# Redesigning a nanobody against a Roseibium STAS domain-containing protein

The target was a STAS domain-containing protein from Roseibium: MNTDNIADEGSVFSLPEQCDLAAAALVHSTLVELLSGPVLEIDAGRVERCSTSVAQILLAASKEVDDQGGKMNVRNMTPAFLKCFEDLGLAQNVKIWE

Our starting binder was this nanobody, numbered sequentially along the chain: QVQLQESGGGLVQAGGSLRLSCTVSGRIYSYHALGWFRQAAGKGREFVAAMRLINGNTYHTDSVKGRFTISKDSAKNTMYLQMNSLKPEDTAVYYCAHAEYFDPSSGEGLEINWGQGTQVTVSS

Folding the sequences together gives this model.
């Protein structure tokens, strides 16, 4: 791909459709490489399943960005994404990321 | 959709060198990975090398470390695998790959697109 084929929204990371336990390591390793910036943009628009493992990875990433004085934002949250965090008692965390 | 086309395979004597090329087309984001896998006759496909696009970090399986180098030329939409000090056990079909999600500790990926493969044969 030449440089004009990178559809680059900067550091936007799109969560996979199946954010289950099998995807957790892949999500984690990718997020670790993105945490060097002051703003972390996450797109949840494809999420149809979200597990506790991925939810905890997102909480940890949010805390790390906050500790560095940055901001984690999550866009296009699906009902499945929201329900996962609500079931864990974490609805306030989701509102902060909006 | 991402499409990949390999070239540069062939027959080479042990100790020789080859450079594989992979032309990439389609939309790729900075968090994606590009890489190479190989499949020897009668065996499964195994991870060889990968590059994470956002930071340029490269990863190589232990058996090729120090001998193979993954690189890219973004202006040409091309990824390369420089293979030096080739051994007969490097004989395989080599596949260029694109992964939306990649874990370098395991060499596993998710949402992988594959090229058609190019044969590399190393004679003794």
């Amino acid at each position: 791909m030449n440089t004009d084929n990178i559809a680059d929204e900067g550091s936007v990371f799109s969560l996979p459709e199946q954010c289950d336990l099998a995807a957790a390591a892949l999500v984690h390793s990718t997020l670790v490489e993105l945490l060097s910036g002051p703003v972390l943009e996450i797109d949840a628009g494809r999420v149809e399943r979200c597990s506790t493992s991925v939810a905890q990875i997102l909480l940890a990433a949010s805390k790390e960005v906050d500790d560095q004085g940055g901001k984690m934002n999550v866009r296009n949250m699906t009902p499945a994404f929201l329900k996962c965090f609500e079931d864990l008692g974490l609805a306030q965390n989701v509102k902060i990321w909006e | 959709q991402v499409q990949l086309q390999e070239s540069g395979g062939g027959l080479v004597q042990a100790g020789g060198s080859l450079r594989l090329s992979c032309t990439v087309s389609g939309r790729i984001y900075s968090y994606h990975a590009l890489g190479w896998f190989r499949q020897a006759a009668g065996k499964g496909r195994e991870f060889v090398a990968a590059m994470r696009l956002i930071n340029g970090n490269t990863y190589h399986t232990d058996s090729v470390k120090g001998r193979f180098t993954i690189s890219k030329d973004s202006a040409k939409n091309t990824m390369y695998l420089q293979m030096n000090s080739l051994k007969p056990e490097d004989t395989a079909v080599y596949y260029c790959a694109h992964a939306e999600y990649f874990d370098p500790s395991s060499g596993e990926g998710l949402e992988i697109n594959w090229g058609q493969g190019t044969q590399v044969t190393v004679s003794s």

Every structure and binding outcome here came from prediction, not measurement.

## Leu110Pro

Next to the starting design, our first parent, the Leu110Pro mutant was predicted to bind worse. In the binder's CDR3 loop, Leu110 had rested against target Leu26; with proline, no reliable complex emerged. Proline shortens the side chain and constrains the backbone, and either could have hurt. We kept leucine.

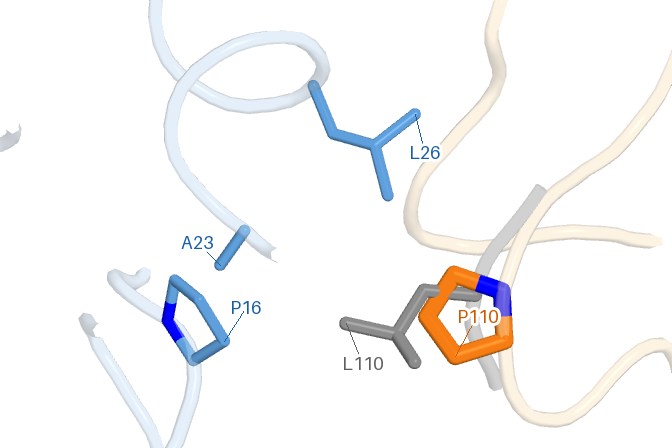
Leu110Pro near target Pro16, Ala23 and Leu26, with the old side chain gray, the new one orange and target residues blue. Each close-up shows one of several predicted models, with close polar atoms joined by dashes; the text counts only contacts that most of the models share.

## Tyr101Phe

The consequence of Tyr101Phe, also in CDR3, was essentially preserved predicted binding. Tyrosine had packed against target Phe13 and Pro16 and hydrogen-bonded to target Arg46 and the Ser14 backbone. Phenylalanine lost those bonds but kept the packing and added target Leu15, while binder Tyr31 picked up a bond to the Ser14 backbone. The hydroxyl thus seemed dispensable, but the parent stayed.

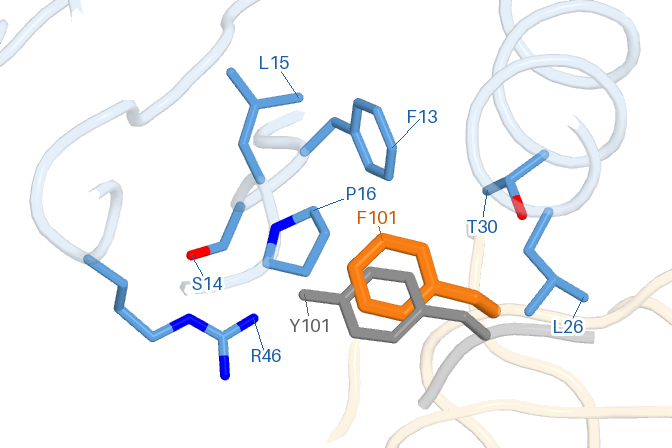
Tyr101Phe among target Phe13, Ser14, Leu15, Pro16 and Arg46.

## Glu100Ser

Checked in silico, Glu100Ser looked like an upgrade. This CDR3 glutamate had formed a salt bridge with target Arg46, whereas serine made no lasting contact, so the contacts alone did not explain the gain. Perhaps the bridge had not repaid the cost of stripping water from its charges. This mutant became the parent.

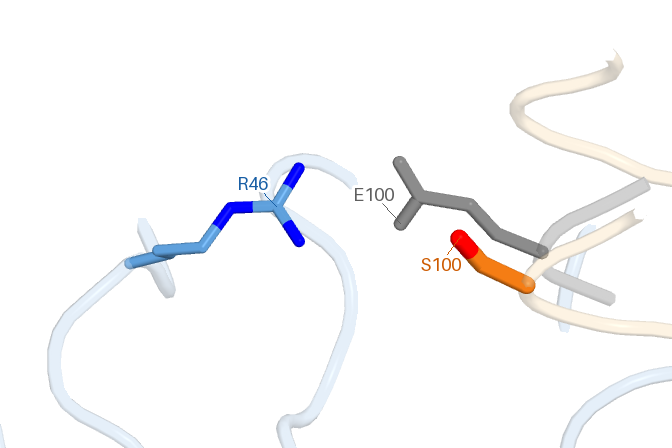
Glu100Ser beside target Arg46.

## Leu53Pro

With Leu53Pro in CDR2, modelled binding appeared enhanced. Leucine had only grazed target Ile6, and proline had no steady partner. Elsewhere, the backbone of binder Phe102 gained a hydrogen bond to target Thr30, and binder Leu110 left target Leu26. Proline may have helped indirectly, by favoring a useful loop shape. We carried it forward.

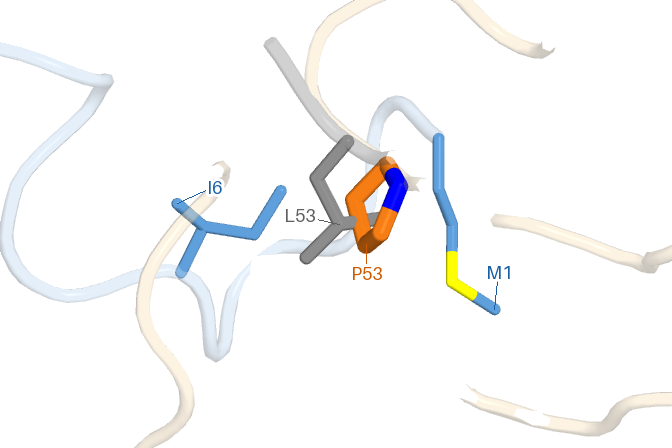
Leu53Pro near target Met1 and Ile6.

## Phe102Ile

Compared with that parent, the Phe102Ile mutant was predicted to bind far worse. Phe102 had bonded to target Thr30 through its backbone, which isoleucine could in principle also do, yet the mutant could not be placed with confidence. Possibly the ring supported CDR3, or the branched replacement distorted it. Phenylalanine stayed.

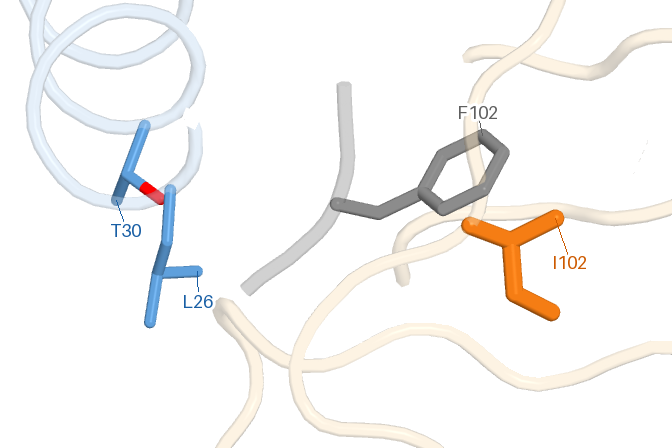
Phe102Ile near target Leu26 and Thr30.

## Tyr31Ile

Tyr31Ile, in CDR1, resulted in greatly weakened predicted binding. Tyrosine had lain against target Phe13, Thr30 and Leu34 while hydrogen-bonding to the Ser14 backbone. Isoleucine gave no dependable binding mode, suggesting that hydrophobicity alone could not replace a long, flat side chain with a polar tip. We dropped it.

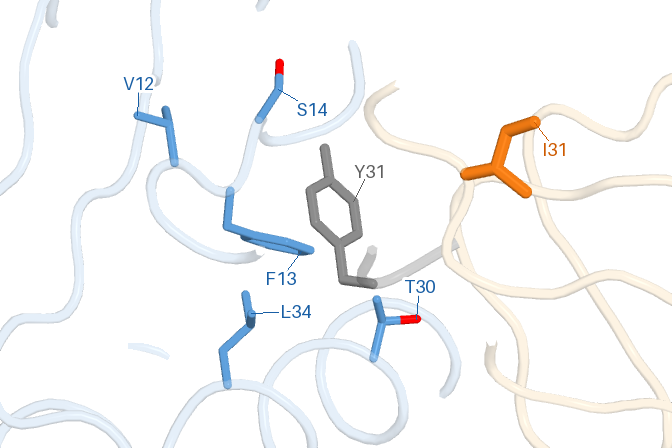
Tyr31Ile, laid onto the parent's pose, with target Phe13, Ser14, Thr30 and Leu34.

## Glu111Asp

In the computation, Glu111Asp looked like a downgrade. Both acids at this CDR3 position formed a salt bridge with target Arg46. CDR2 gained contacts, but binder Phe102 and Asp103 lost their hydrogen bonds to target Thr30 and Ser29, respectively. Holding the bridge with a shorter side chain may have tugged CDR3 out of place. We kept glutamate.

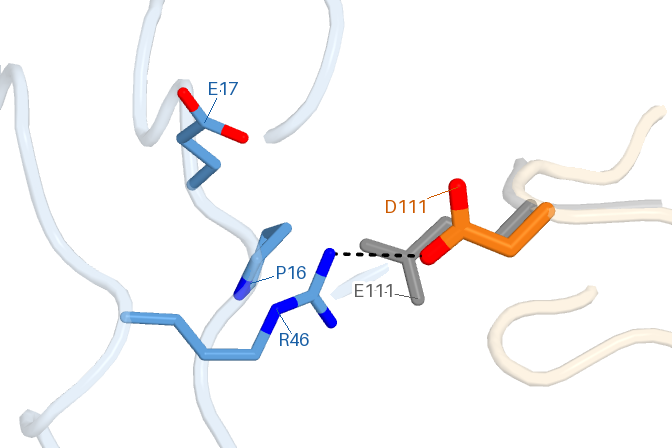
Glu111Asp with target Pro16, Glu17 and Arg46.

## Tyr31His and Leu110Phe

In the presence of Tyr31His and Leu110Phe, predicted binding appeared sharply diminished. In the parent, Tyr31 had covered the patch around target Phe13, and Leu110 had sat against target Pro16. The mutant found no convincing arrangement. A smaller, more polar ring at 31 or extra bulk at 110 could have been responsible, and we kept neither.

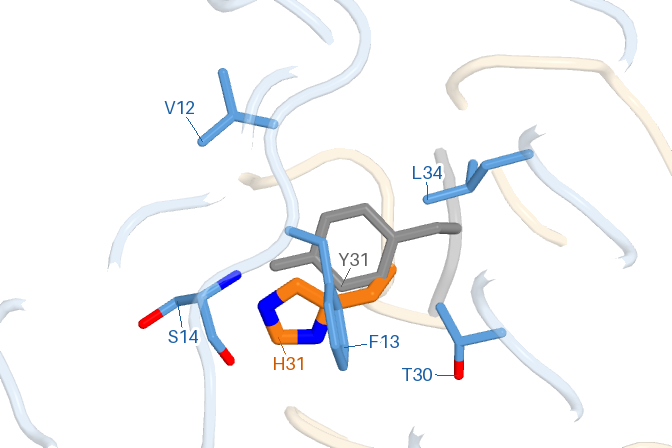
Tyr31His near target Phe13, Ser14, Thr30 and Leu34.

## Gly107Tyr

Next to the parent, the Gly107Tyr mutant was predicted to bind better. Neither residue at this CDR3 position held a steady target contact. However, binder Ile54 gained packing against target Leu34, and the hydrogen bond to target Ser29 passed from binder Asp103 to the Phe102 backbone. Replacing a flexible glycine may have settled the loop. This became our parent.

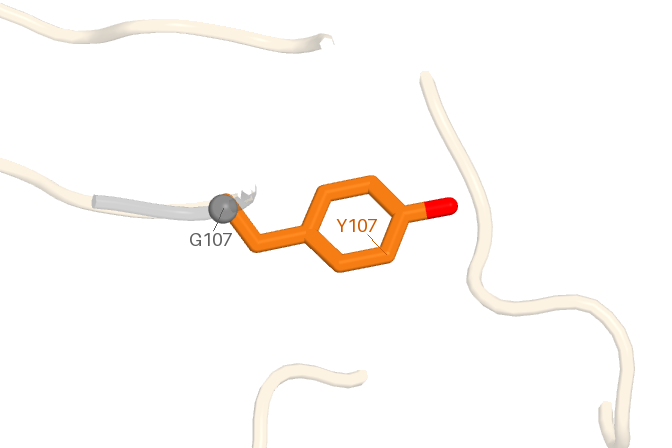
Gly107Tyr, with no target residue close enough to draw.

## Leu110Val

The computed consequence of Leu110Val was much weaker binding. Leucine had reached target Pro16; with valine, the binder's placement became uncertain. Valine is also hydrophobic but one carbon shorter, and it branches closer to the backbone, so reach and shape probably mattered. Leucine stayed.

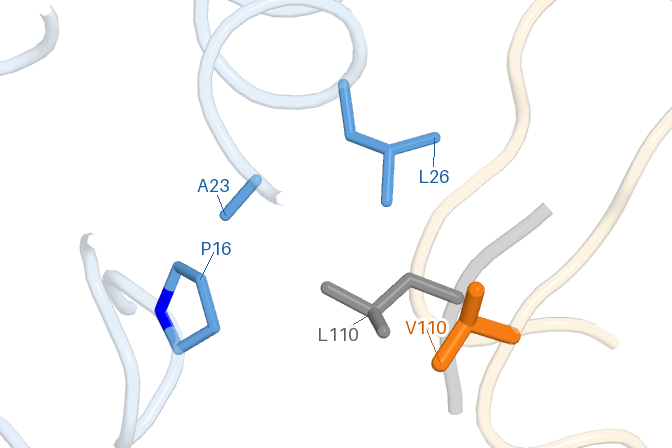
Leu110Val near target Pro16, Ala23 and Leu26.

## Tyr101Ile

Tested in silico, Tyr101Ile looked like a major downgrade. By now Tyr101 nestled among target Phe13, Pro16, Leu26 and Thr30, still bonding to Ser14 and Arg46. Isoleucine yielded no trustworthy complex and was discarded. Remember that phenylalanine had been tolerated in an earlier parent: the likely loss here was the aromatic ring.

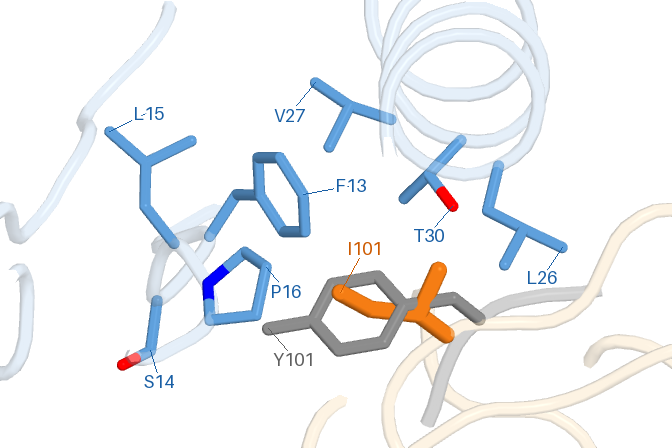
Tyr101Ile among target Phe13, Pro16, Leu26 and Thr30.

## Gly26Thr and Leu110Ala

With Gly26Thr and Leu110Ala together, modelled binding appeared greatly diminished. In CDR1, Gly26 had made a backbone hydrogen bond to target Asn5, which threonine merely brushed, and binder Ile28 lost its backbone pairing with target Ala7. Ala110 gave up target Pro16 and scarcely reached Leu26. Both sites deteriorated, so neither change could take the blame alone. The parent stood.

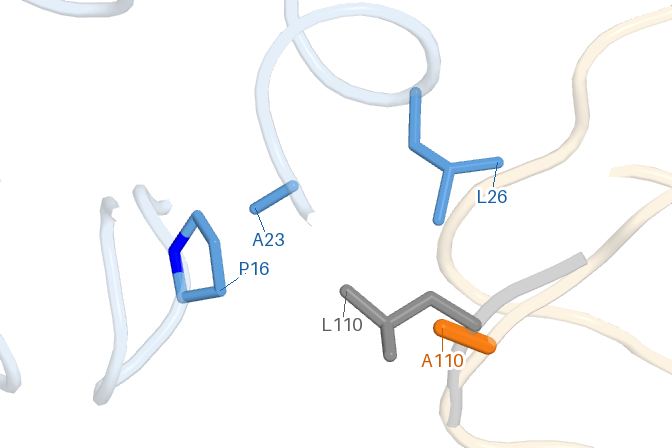
Leu110Ala near target Pro16, Ala23 and Leu26.

## Ile28Val and Tyr31Gln

Against the parent, the mutant carrying Ile28Val and Tyr31Gln in CDR1 was predicted to bind far worse. Ile28 had paired its backbone with target Asn5 and Ala7 and packed against Ile6; valine only skimmed them. Gln31 kept target Thr30 and Leu34 but lost Phe13, and bonded to the backbone of Val12 instead of Ser14. Either disruption might have been costly, and we rejected the pair.

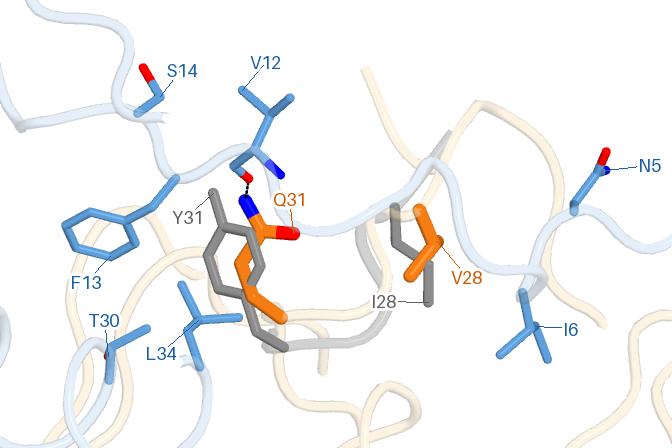
Ile28Val and Tyr31Gln with target Asn5, Ile6, Val12, Phe13, Thr30 and Leu34.

## Tyr29Glu and Tyr59Asp

Together, Tyr29Glu and Tyr59Asp strengthened predicted binding. In CDR1, Tyr29 had leaned on target Ala7, whereas glutamate touched and hydrogen-bonded to target Ser11. Binder Ser30 gained backbone pairing with target Ala7 and packing against Ala7 and Glu9. In CDR2, position 59 lost a marginal contact with target Glu33. A polar residue at 29 may have suited this polar target loop, although neither change was tested alone. Both entered the parent.

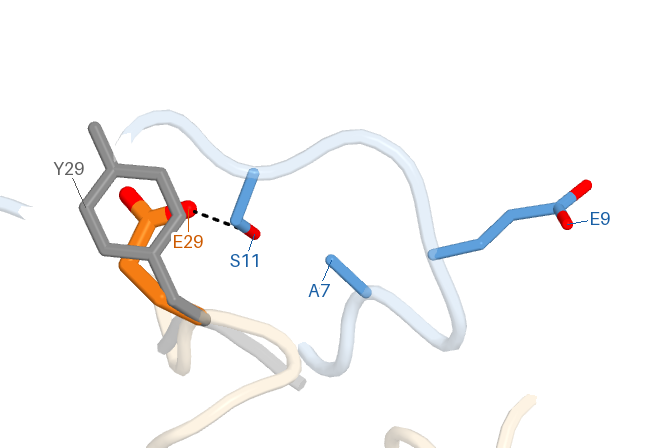
Tyr29Glu near target Ala7, Glu9 and Ser11.

## Asp103Tyr and Leu110Phe

Once modelled, Asp103Tyr with Leu110Phe looked like a steep downgrade. These CDR3 positions had touched target Ser29 and Pro16, respectively, and both new rings settled on target Leu26 instead. Meanwhile, binder Ile28 lost its packing with target Ile6, and binder Ser30 let go of target Ala7. The added bulk may have shifted the whole binder. We kept neither change.

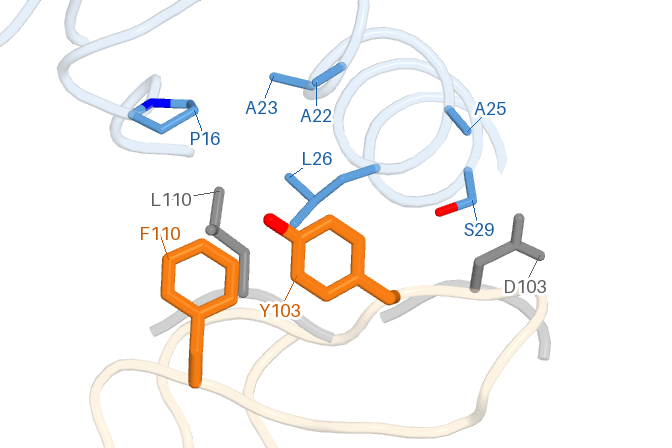
Asp103Tyr and Leu110Phe with target Pro16, Leu26 and Ser29.

## Tyr101Lys

In the presence of Tyr101Lys, predicted binding appeared severely diminished. Tyrosine had filled the space bounded by target Phe13, Pro16, Leu26 and Thr30, while lysine left the complex poorly defined. A flexible, positive side chain presumably suited neither that largely nonpolar surface nor nearby target Arg46. Tyrosine stayed.

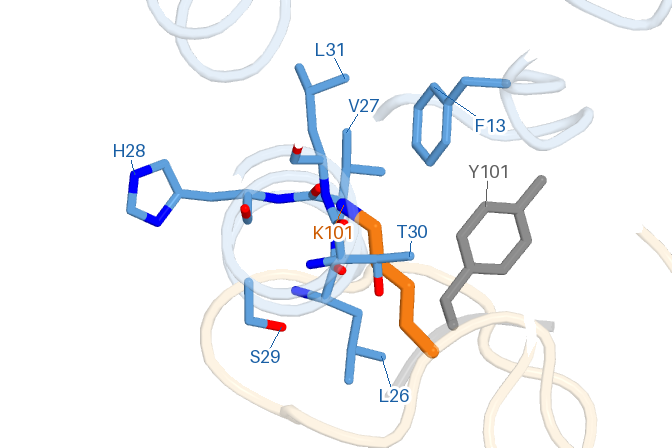
Tyr101Lys, laid onto the parent's pose, with target Phe13, Leu26 and Thr30.

## Ser106Thr

Next to the parent, the Ser106Thr mutant was predicted to bind about equally well. Neither side chain at this CDR3 position engaged the target consistently, so the extra methyl group probably had little to act on. We retained serine.

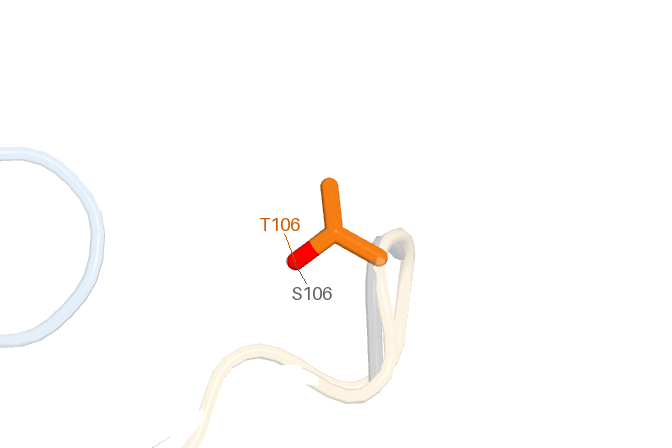
Ser106Thr, with no target residue near enough to show.

## The final design and what this target wanted

The best design combined Tyr29Glu, Leu53Pro, Tyr59Asp, Glu100Ser and Gly107Tyr. Its interface was confidently modelled, and it was predicted to bind far better than the start.

Its sequence was: QVQLQESGGGLVQAGGSLRLSCTVSGRIESYHALGWFRQAAGKGREFVAAMRPINGNTDHTDSVKGRFTISKDSAKNTMYLQMNSLKPEDTAVYYCAHASYFDPSSYEGLEINWGQGTQVTVSS

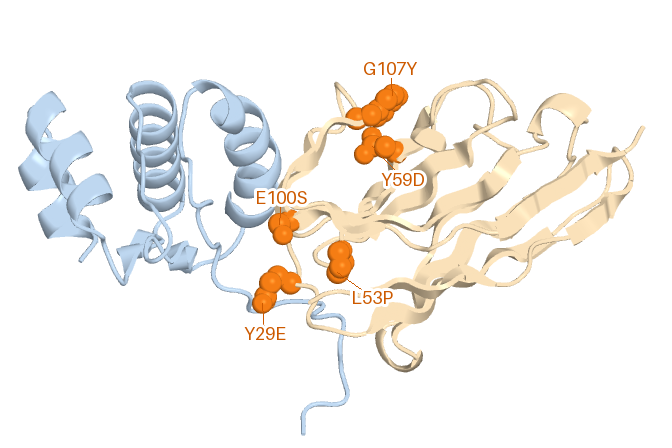
The whole final complex, with the target pale blue, the binder pale orange and side chains that differ from the start as orange spheres.

So what did the predictions favor? At the center, they favored aromatic residues at binder positions 31 and 101, against the surface around target Phe13 and Thr30. Tyrosine or phenylalanine served at 101, while every mutant replacing Tyr31 fared much worse, though only isoleucine was tested alone. In CDR3, they also preferred phenylalanine at 102, leucine at 110 against target Pro16, and glutamate over aspartate at 111, opposite target Arg46.

Around that center, the favored design paired the backbones of binder Ile28 and Ser30 with the target's N-terminal loop, offered Glu29 to target Ser11, and met target Glu33 with Arg52 and Asn55. Pro53, Ser100 and Tyr107 each improved predicted binding without a steady contact when introduced, possibly through loop shape.

The predictions argued against aliphatic or charged replacements for the central rings, and against shrinking, enlarging or constraining Leu110, though enlargement was only tried alongside other changes. They favored preserving that core and varying the loop positions around it.